# Designing a minibinder for a Streptomyces DUF1877 family protein

Target, a DUF1877 family protein from Streptomyces: MSYHMHLRAVPAEEVPQDFEGLTTFMGTAWDALAEERAAGIATAVEKDFGLIDDFYATAAGGPDTAGGAYGLIVFGGEVVRHPEEERPPFAVLSPEGTTDAAAFLDGIAFDAFWDGAGTTFRAPFARWEEADVKKIFELHHRDLRAFYRGAADRRHAVVKAFRY

Starting minibinder: MTERQEAVLEEGKRFAKLVIENPGFTMDEMYRRIFERAEEMGLSEEFAQEVFEEAVRLLGRWVVRRVLGLPN

Co-folded model of the target and the binder:
């Protein structure tokens, strides 16, 4: 049992308009994740998506300074609420938001951002070798950058699901 | 609710926070830890299941708050 964030690129006109439609769409897409990841139209992040958001916020100079660009990657988008208010919603990032997210990710010099993240961000990982932790975040960053670049090039929206 | 029950419930909530904050701490580990703690305190498996379900609801609430831009 694990908690995942699932991202799927889709033409904006094909995004289902309600929660039930998004549930079906993203469930079908999840069943095809391996194929869609290889095609560059989907990706997923197991449980660490909150830490990835914190990384981008810290590297951008703090949660209040980026004007929202770092916030588009993980949690940003128009919210489609679950009928049970305390269960995870969908977030739908517009093609314009997707372009902005891709530009933010393309603008990151990863080594400089990692060095700038500081000891506060790294404190929960203190028992790990820094090079190993850095590699984990570098791989997440590369995956997200590649996904968003492809989605932006296609002028797609991005549907985000939080599954467990 | 007894003091033992409250202690296990609060520890279950702490485990949910660990799932969020620690890459090495999974939902399977949360499940295992909650059931282990309940057993140590002489509490039923039914109570342990309730604690686990509450911890899962906290994870869901956390995602909701992050997506809406609300404080946790």
């Amino acid at each position: 049992m694990s908690y995942h964030m699932h991202l799927r690129a889709v033409p904006a006109e094909e995004v289902p308009q309600d929660f039930e439609g998004l549930t079906t769409f993203m469930g079908t897409a999840w069943d095809a994740l391996a194929e869609e990841r290889a095609a560059g139209i989907a990706t997923a992040v197991e449980k660490d998506f909150g830490l990835i958001d914190d990384f981008y916020a810290t590297a951008a100079g703090g949660p209040d300074t980026a004007g929202g660009a770092y916030g588009l990657i993980v949690f940003g988008g128009e919210v489609v609420r679950h009928p049970e208010e305390e269960r995870p919603p969908f977030a739908v990032l517009s093609p314009e938001g997707t372009t902005d997210a891709a530009a933010f990710l393309d603008g990151i010099a990863f080594d400089a951002f990692w060095d700038g993240a500081g000891t506060t961000f790294r404190a929960p990982f203190a028992r790990w070798e820094e090079a190993d932790v850095k590699k984990i975040f570098e791989l997440h960053h590369r995956d997200l950058r590649a996904f968003y670049r492809g989605a932006a090039d296609r002028r797609h929206a991005v549907v985000k699901a939080f599954r467990y | 609710m007894t003091e033992r029950q409250e202690a296990v419930l609060e520890e279950g909530k702490r485990f949910a926070k660990l799932v969020i904050e620690n890459p090495g701490f999974t939902m399977d580990e949360m499940y295992r830890r909650i059931f282990e703690r309940a057993e140590e305190m002489g509490l039923s498996e039914e109570f342990a299941q309730e604690v686990f379900e509450e911890a899962v609801r906290l994870l869901g609430r956390w995602v909701v708050r992050r997506v809406l831009g609300l404080p946790n």

Every structure and every verdict on binding here comes from computational prediction, not from measurement.

## 1. What does P23A + W62L do to the starting binder?

The modelled interface deteriorates sharply, and the design cannot be placed reliably on the target. Binder loop residue P23 originally rests against target L51 and F125, while W62 in helix 3 covers target F49, G50 and F75. Both replacements shrink a side chain on a nonpolar surface, so either could be responsible.

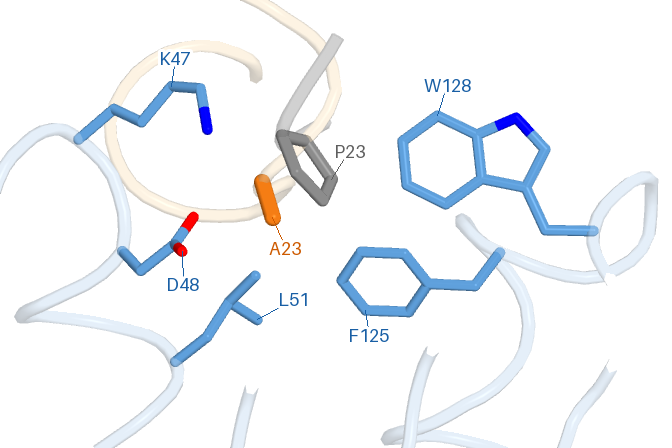
P23A near target K47, D48, L51, F125 and W128, with the old side chain gray, the new one orange and target residues blue. Each close-up shows one of several predicted models, with close polar atoms joined by dashes; some don't hold up in repeat predictions, and the text doesn't count them.

## 2. How does R66L fare?

It is expected to be a much weaker binder, with no dependable bound arrangement. In helix 3, binder R66 forms salt bridges with target D53 and D54 and lies against target F75. Leucine is nonpolar and cannot pair with aspartates, which probably explains the loss.

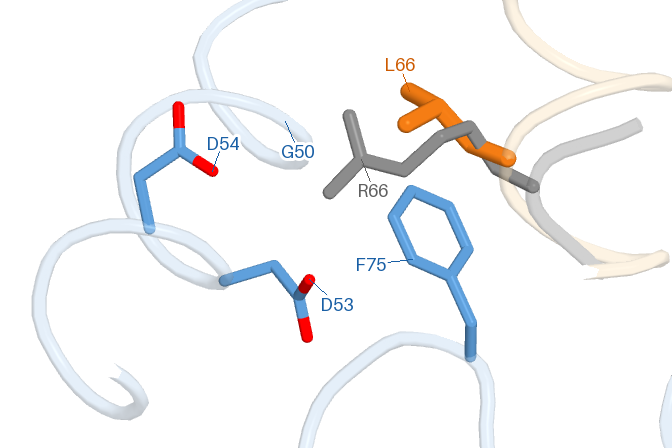
R66L with target G50, D53, D54 and F75.

## 3. What comes of V19L?

The modelled interface holds about level, so the starting binder remains the working design. This helix 1 position hydrogen-bonds to target K47 through its backbone, which leucine preserves. The longer side chain also touches that lysine, but binder M27 and D28 lose packing against target Y164 and M1 respectively, perhaps cancelling the gain.

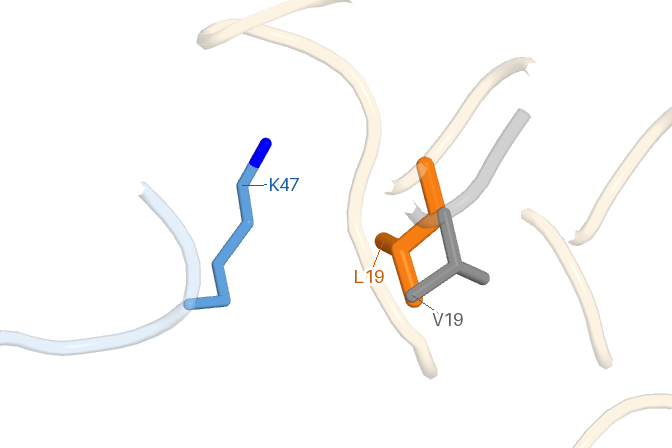
V19L beside target K47.

## 4. What is the effect of E21D?

Predicted binding is essentially unchanged, and the replacement is not kept. Binder E21 in helix 1 only grazes target L51 and P124, and aspartate grazes just L51. Although binder P23 gains contact with target W128, shortening this peripheral acid seems to matter little.

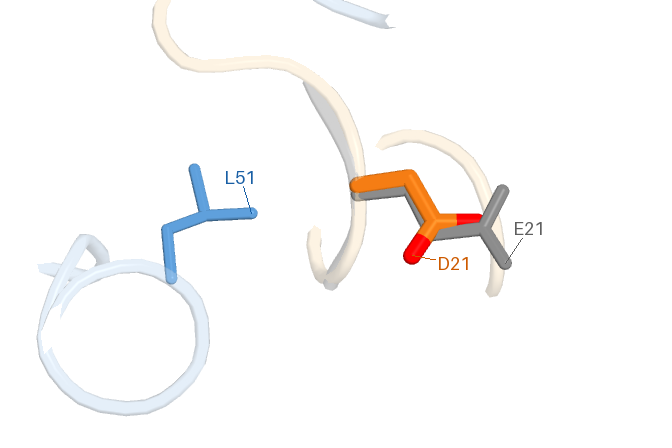
E21D beside target L51.

## 5. Where does V19L + G60S lead?

The modelled interface improves, and this becomes the working design. Binder L19 again leans on target K47, and D28 again leaves target M1. In helix 3, G60 had only brushed the target, whereas serine hydrogen-bonds to target Y3 and fits against target P88. Since V19L alone was neutral, the small hydroxyl-bearing side chain is the likely source of the gain.

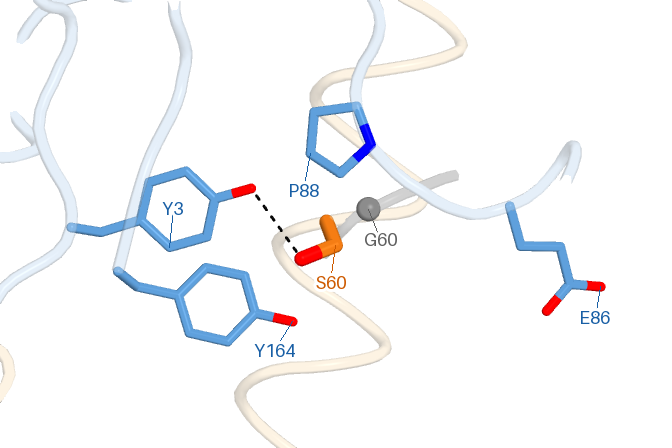
G60S among target Y3, E86, P88 and Y164.

## 6. How does T26R + V63M compare with the working design?

A far weaker binder is expected, and no convincing complex emerges. Binder T26 is a loop residue without lasting target contact, but V63 in helix 3 nestles among target Y3, F49 and F162. Methionine may be too long for that aromatic pocket, though the new arginine cannot be ruled out as the cause.

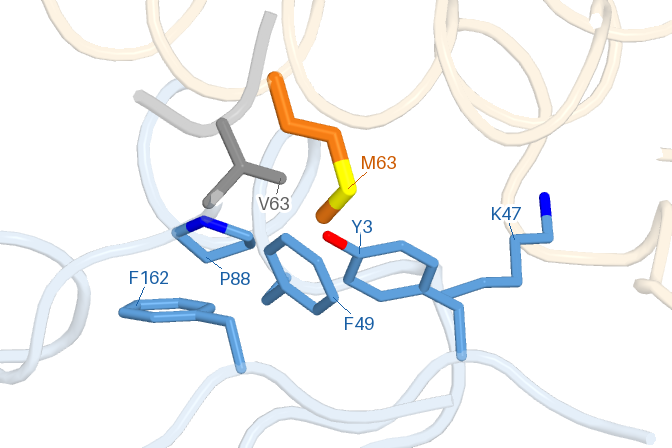
V63M laid onto the earlier design's pose, with target Y3, K47, F49, P88 and F162.

## 7. What happens with F25R + V64G?

The modelled interface deteriorates severely, leaving the binder's position uncertain. Binder loop residue F25 had a backbone hydrogen bond to target K47, and V64 lay against target E86 and R87. Glycine removes that side chain and may loosen helix 3, while arginine brings positive charge near a lysine. Their effects cannot be separated here.

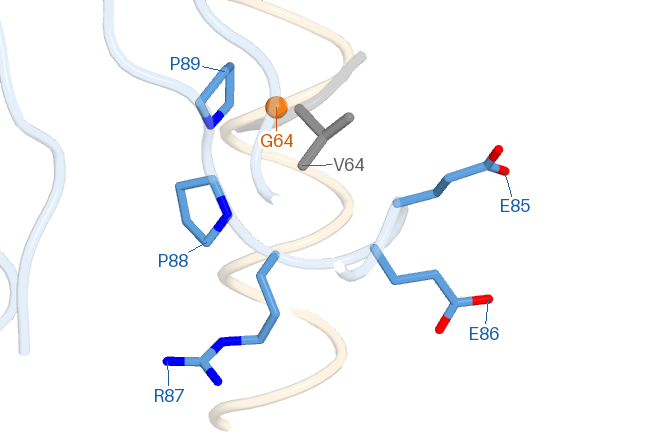
V64G laid onto the earlier design's pose, with target E85, E86, R87, P88 and P89.

## 8. What does V56K change?

This design is expected to be a weaker binder. Valine in binder helix 3 sits against target Y164, which lysine hardly reaches. Binder S60 also trades its hydrogen bond to target Y3 for one to the backbone of target E86, and now touches Y164. A compact nonpolar group seems to suit the tyrosine ring better than a flexible, charged one.

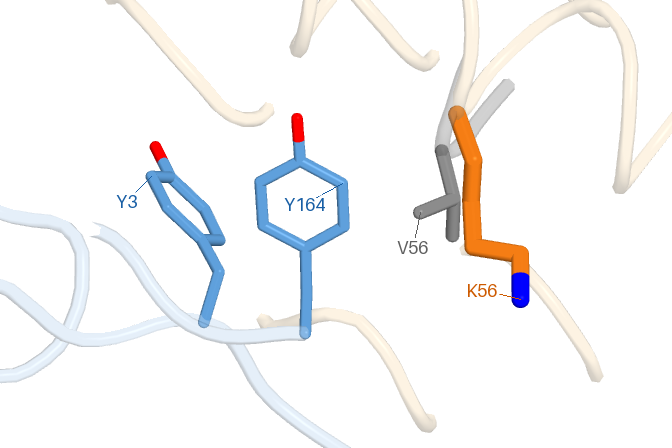
V56K near target Y3 and Y164.

## 9. How does the binder respond to R66G?

Its modelled interface deteriorates greatly, with no trustworthy placement. Glycine offers neither the salt bridges to target D53 and D54 nor the contact with target F75. Leucine fared similarly, so the missing positive charge is the simplest shared explanation.

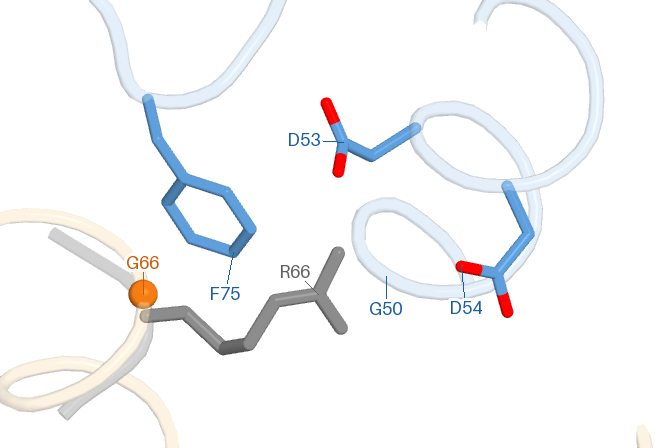
R66G with target G50, D53, D54 and F75.

## 10. What follows from G24L + F25R?

The result is expected to be a much weaker binder. In the binder loop, G24 only skimmed target K47, whereas leucine reaches target W128, D132, V133 and I136. R25 keeps the backbone bond to K47. Elsewhere, binder S60 still touches target Y3 but loses the hydrogen bond, M27 leaves target M1, and V67 leaves target V79. Reshaping the loop may disturb the wider fit, though neither replacement is tested alone.

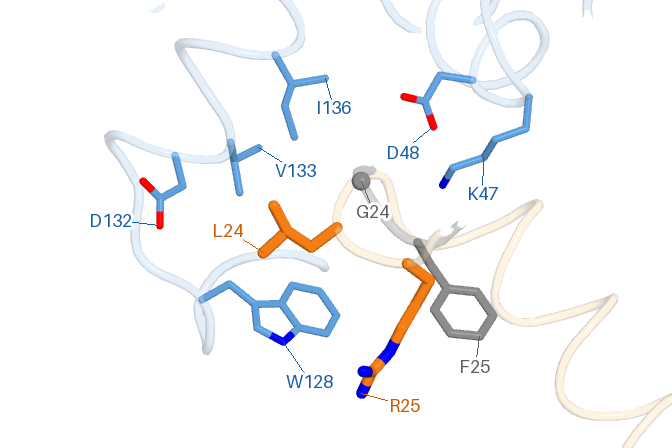
G24L + F25R with target K47, D48, W128, D132, V133 and I136.

## 11. What does S60L do?

The modelled interface deteriorates drastically, and no bound position is well supported. Binder S60 had hydrogen-bonded to target Y3 while lying against target P88. Leucine lacks the hydroxyl, but so did the original glycine, which still allowed a complex. Crowding is therefore the likelier problem.

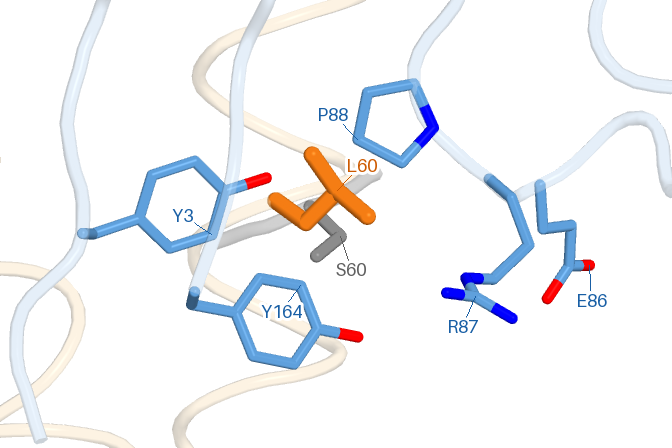
S60L laid onto the earlier design's pose, with target Y3, E86, R87, P88 and Y164.

## 12. How does M27F + L70R turn out?

It is expected to be a stronger binder, and both replacements join the working design. In binder helix 2, M27 touched target M1, S2 and Y3; phenylalanine gives up M1 and adds K47 and Y164. Binder loop residue L70 had no consistent contact, but arginine forms a salt bridge with target D53 and lies along target G71 and F75. Binder P71 also gains contact with target G71 and a backbone hydrogen bond with target G77. Broader aromatic packing and charge pairing could each contribute.

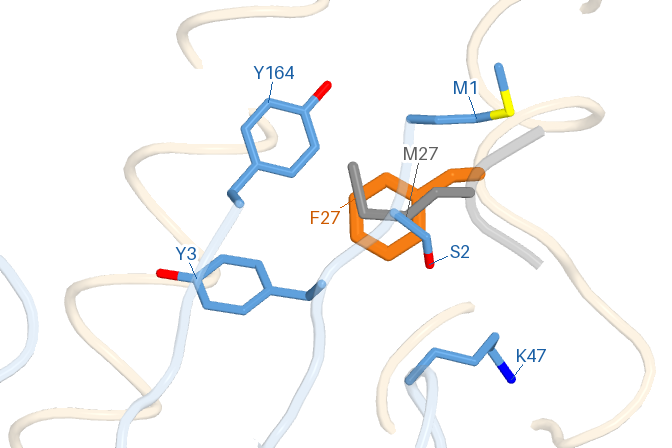
M27F with target M1, S2, Y3, K47 and Y164.

## 13. What is the outcome of V67L + N72Y?

The modelled interface deteriorates by a wide margin. In binder helix 3, L67 meets the same target F75, P89 and F162 as valine did. At the binder's tail, tyrosine loses the contacts N72 made with target G77 and E78. Binder V63 leaves target P88, and V64 shifts from target E86 and R87 to P89. The bulkier leucine may nudge the helix, the tail may lose its footing, or both.

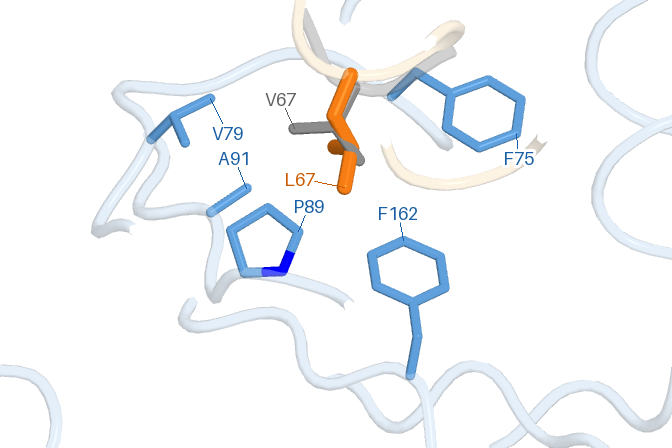
V67L among target F75, V79, P89, A91 and F162.

## 14. What difference does I20Q make?

A weaker binder is expected. Both side chains at this helix 1 position scarcely touch target L51, so direct contacts do not explain it. Binder S60 loses its hold on target Y3 and P88, the salt bridge to target E86 passes from binder R61 to R57, and binder L19 and Y31 pick up target Y3 and M1. The isoleucine may help keep the binder's own helices aligned.

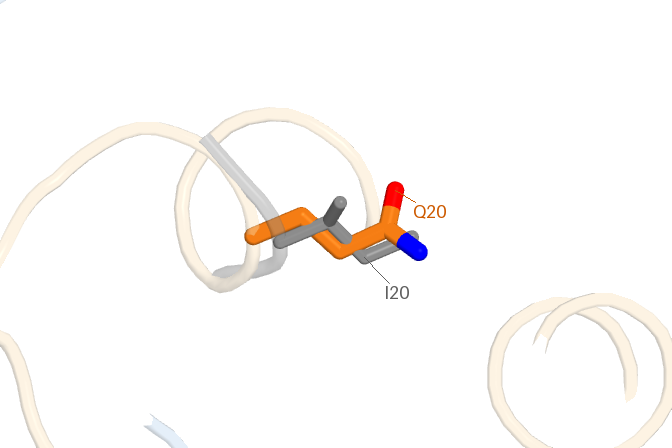
I20Q, with no target residue close enough to be drawn.

## 15. How does V63A + R66L perform?

The modelled interface deteriorates steeply, and the binder finds no reliable seat. Binder V63 had filled the space between target Y3, F49, P88 and F162, and R66 had paired with target D53 and D54. Alanine probably leaves a gap, but R66L alone was already very costly in the starting binder, so this says little about V63A.

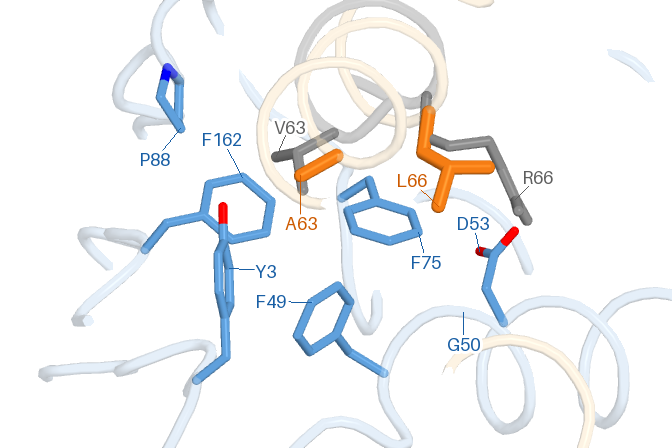
V63A + R66L with target Y3, F49, G50, D53, F75, P88 and F162.

## 16. What results from L59F?

The modelled interface improves, and the replacement is carried forward. Leucine in binder helix 3 touched target Y3, while phenylalanine spans both Y3 and F49, plausibly filling this aromatic patch more completely. Binder R70 also gains a hydrogen bond to target Y70, although V63 loses contact with target Y3 and P71 with target G71.

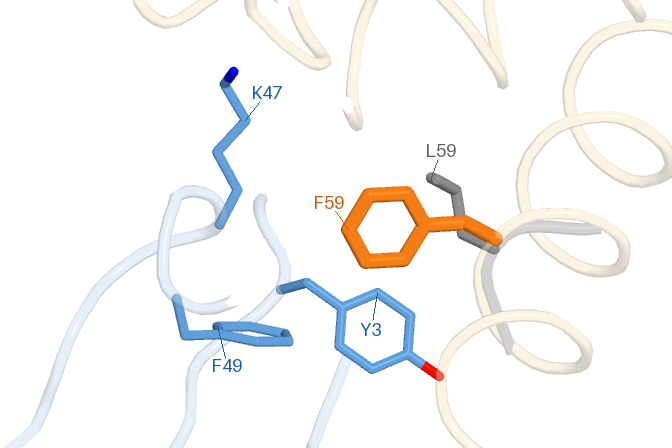
L59F with target Y3, K47 and F49.

## Which design comes out best?

Design 16, carrying V19L + M27F + L59F + G60S + L70R, is expected to be a far stronger binder than the start, and its interface is predicted with confidence.

Its sequence: MTERQEAVLEEGKRFAKLLIENPGFTFDEMYRRIFERAEEMGLSEEFAQEVFEEAVRLFSRWVVRRVLGRPN

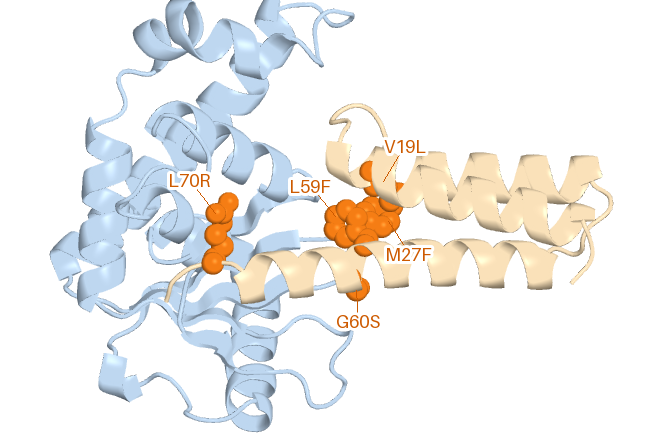
The final complex, with the target pale blue, the binder pale orange and side chains that differ from the start as orange spheres.

## What does this target want from a binder?

The predictions favor a mostly nonpolar face on binder helix 3, sized to the target's aromatic residues. Binder F59 covers target Y3 and F49, W62 covers F49 and F75, and compact valines at 56, 63 and 67 meet Y164, F49 and F162. Binder F27 extends this face from helix 2, though it is only tested alongside R70. Position 60 appears to need a small residue, with serine's hydrogen bond to target Y3 a likely benefit.

Around this core, the predictions favor positive charge facing the target's acids: above all binder R66 at target D53 and D54, accompanied by R70 at D53 and R61 at E86. The binder backbone at 19, 22 and 25 holds target K47, while P23 rests on target L51 and F125.

They disfavor removing the arginine at binder position 66, adding bulk at 60, and placing lysine at 56 or glutamine at 20. Changes at binder positions 23 to 26, 62 to 64, 67 and 72 also call for caution, though that evidence comes only from paired replacements.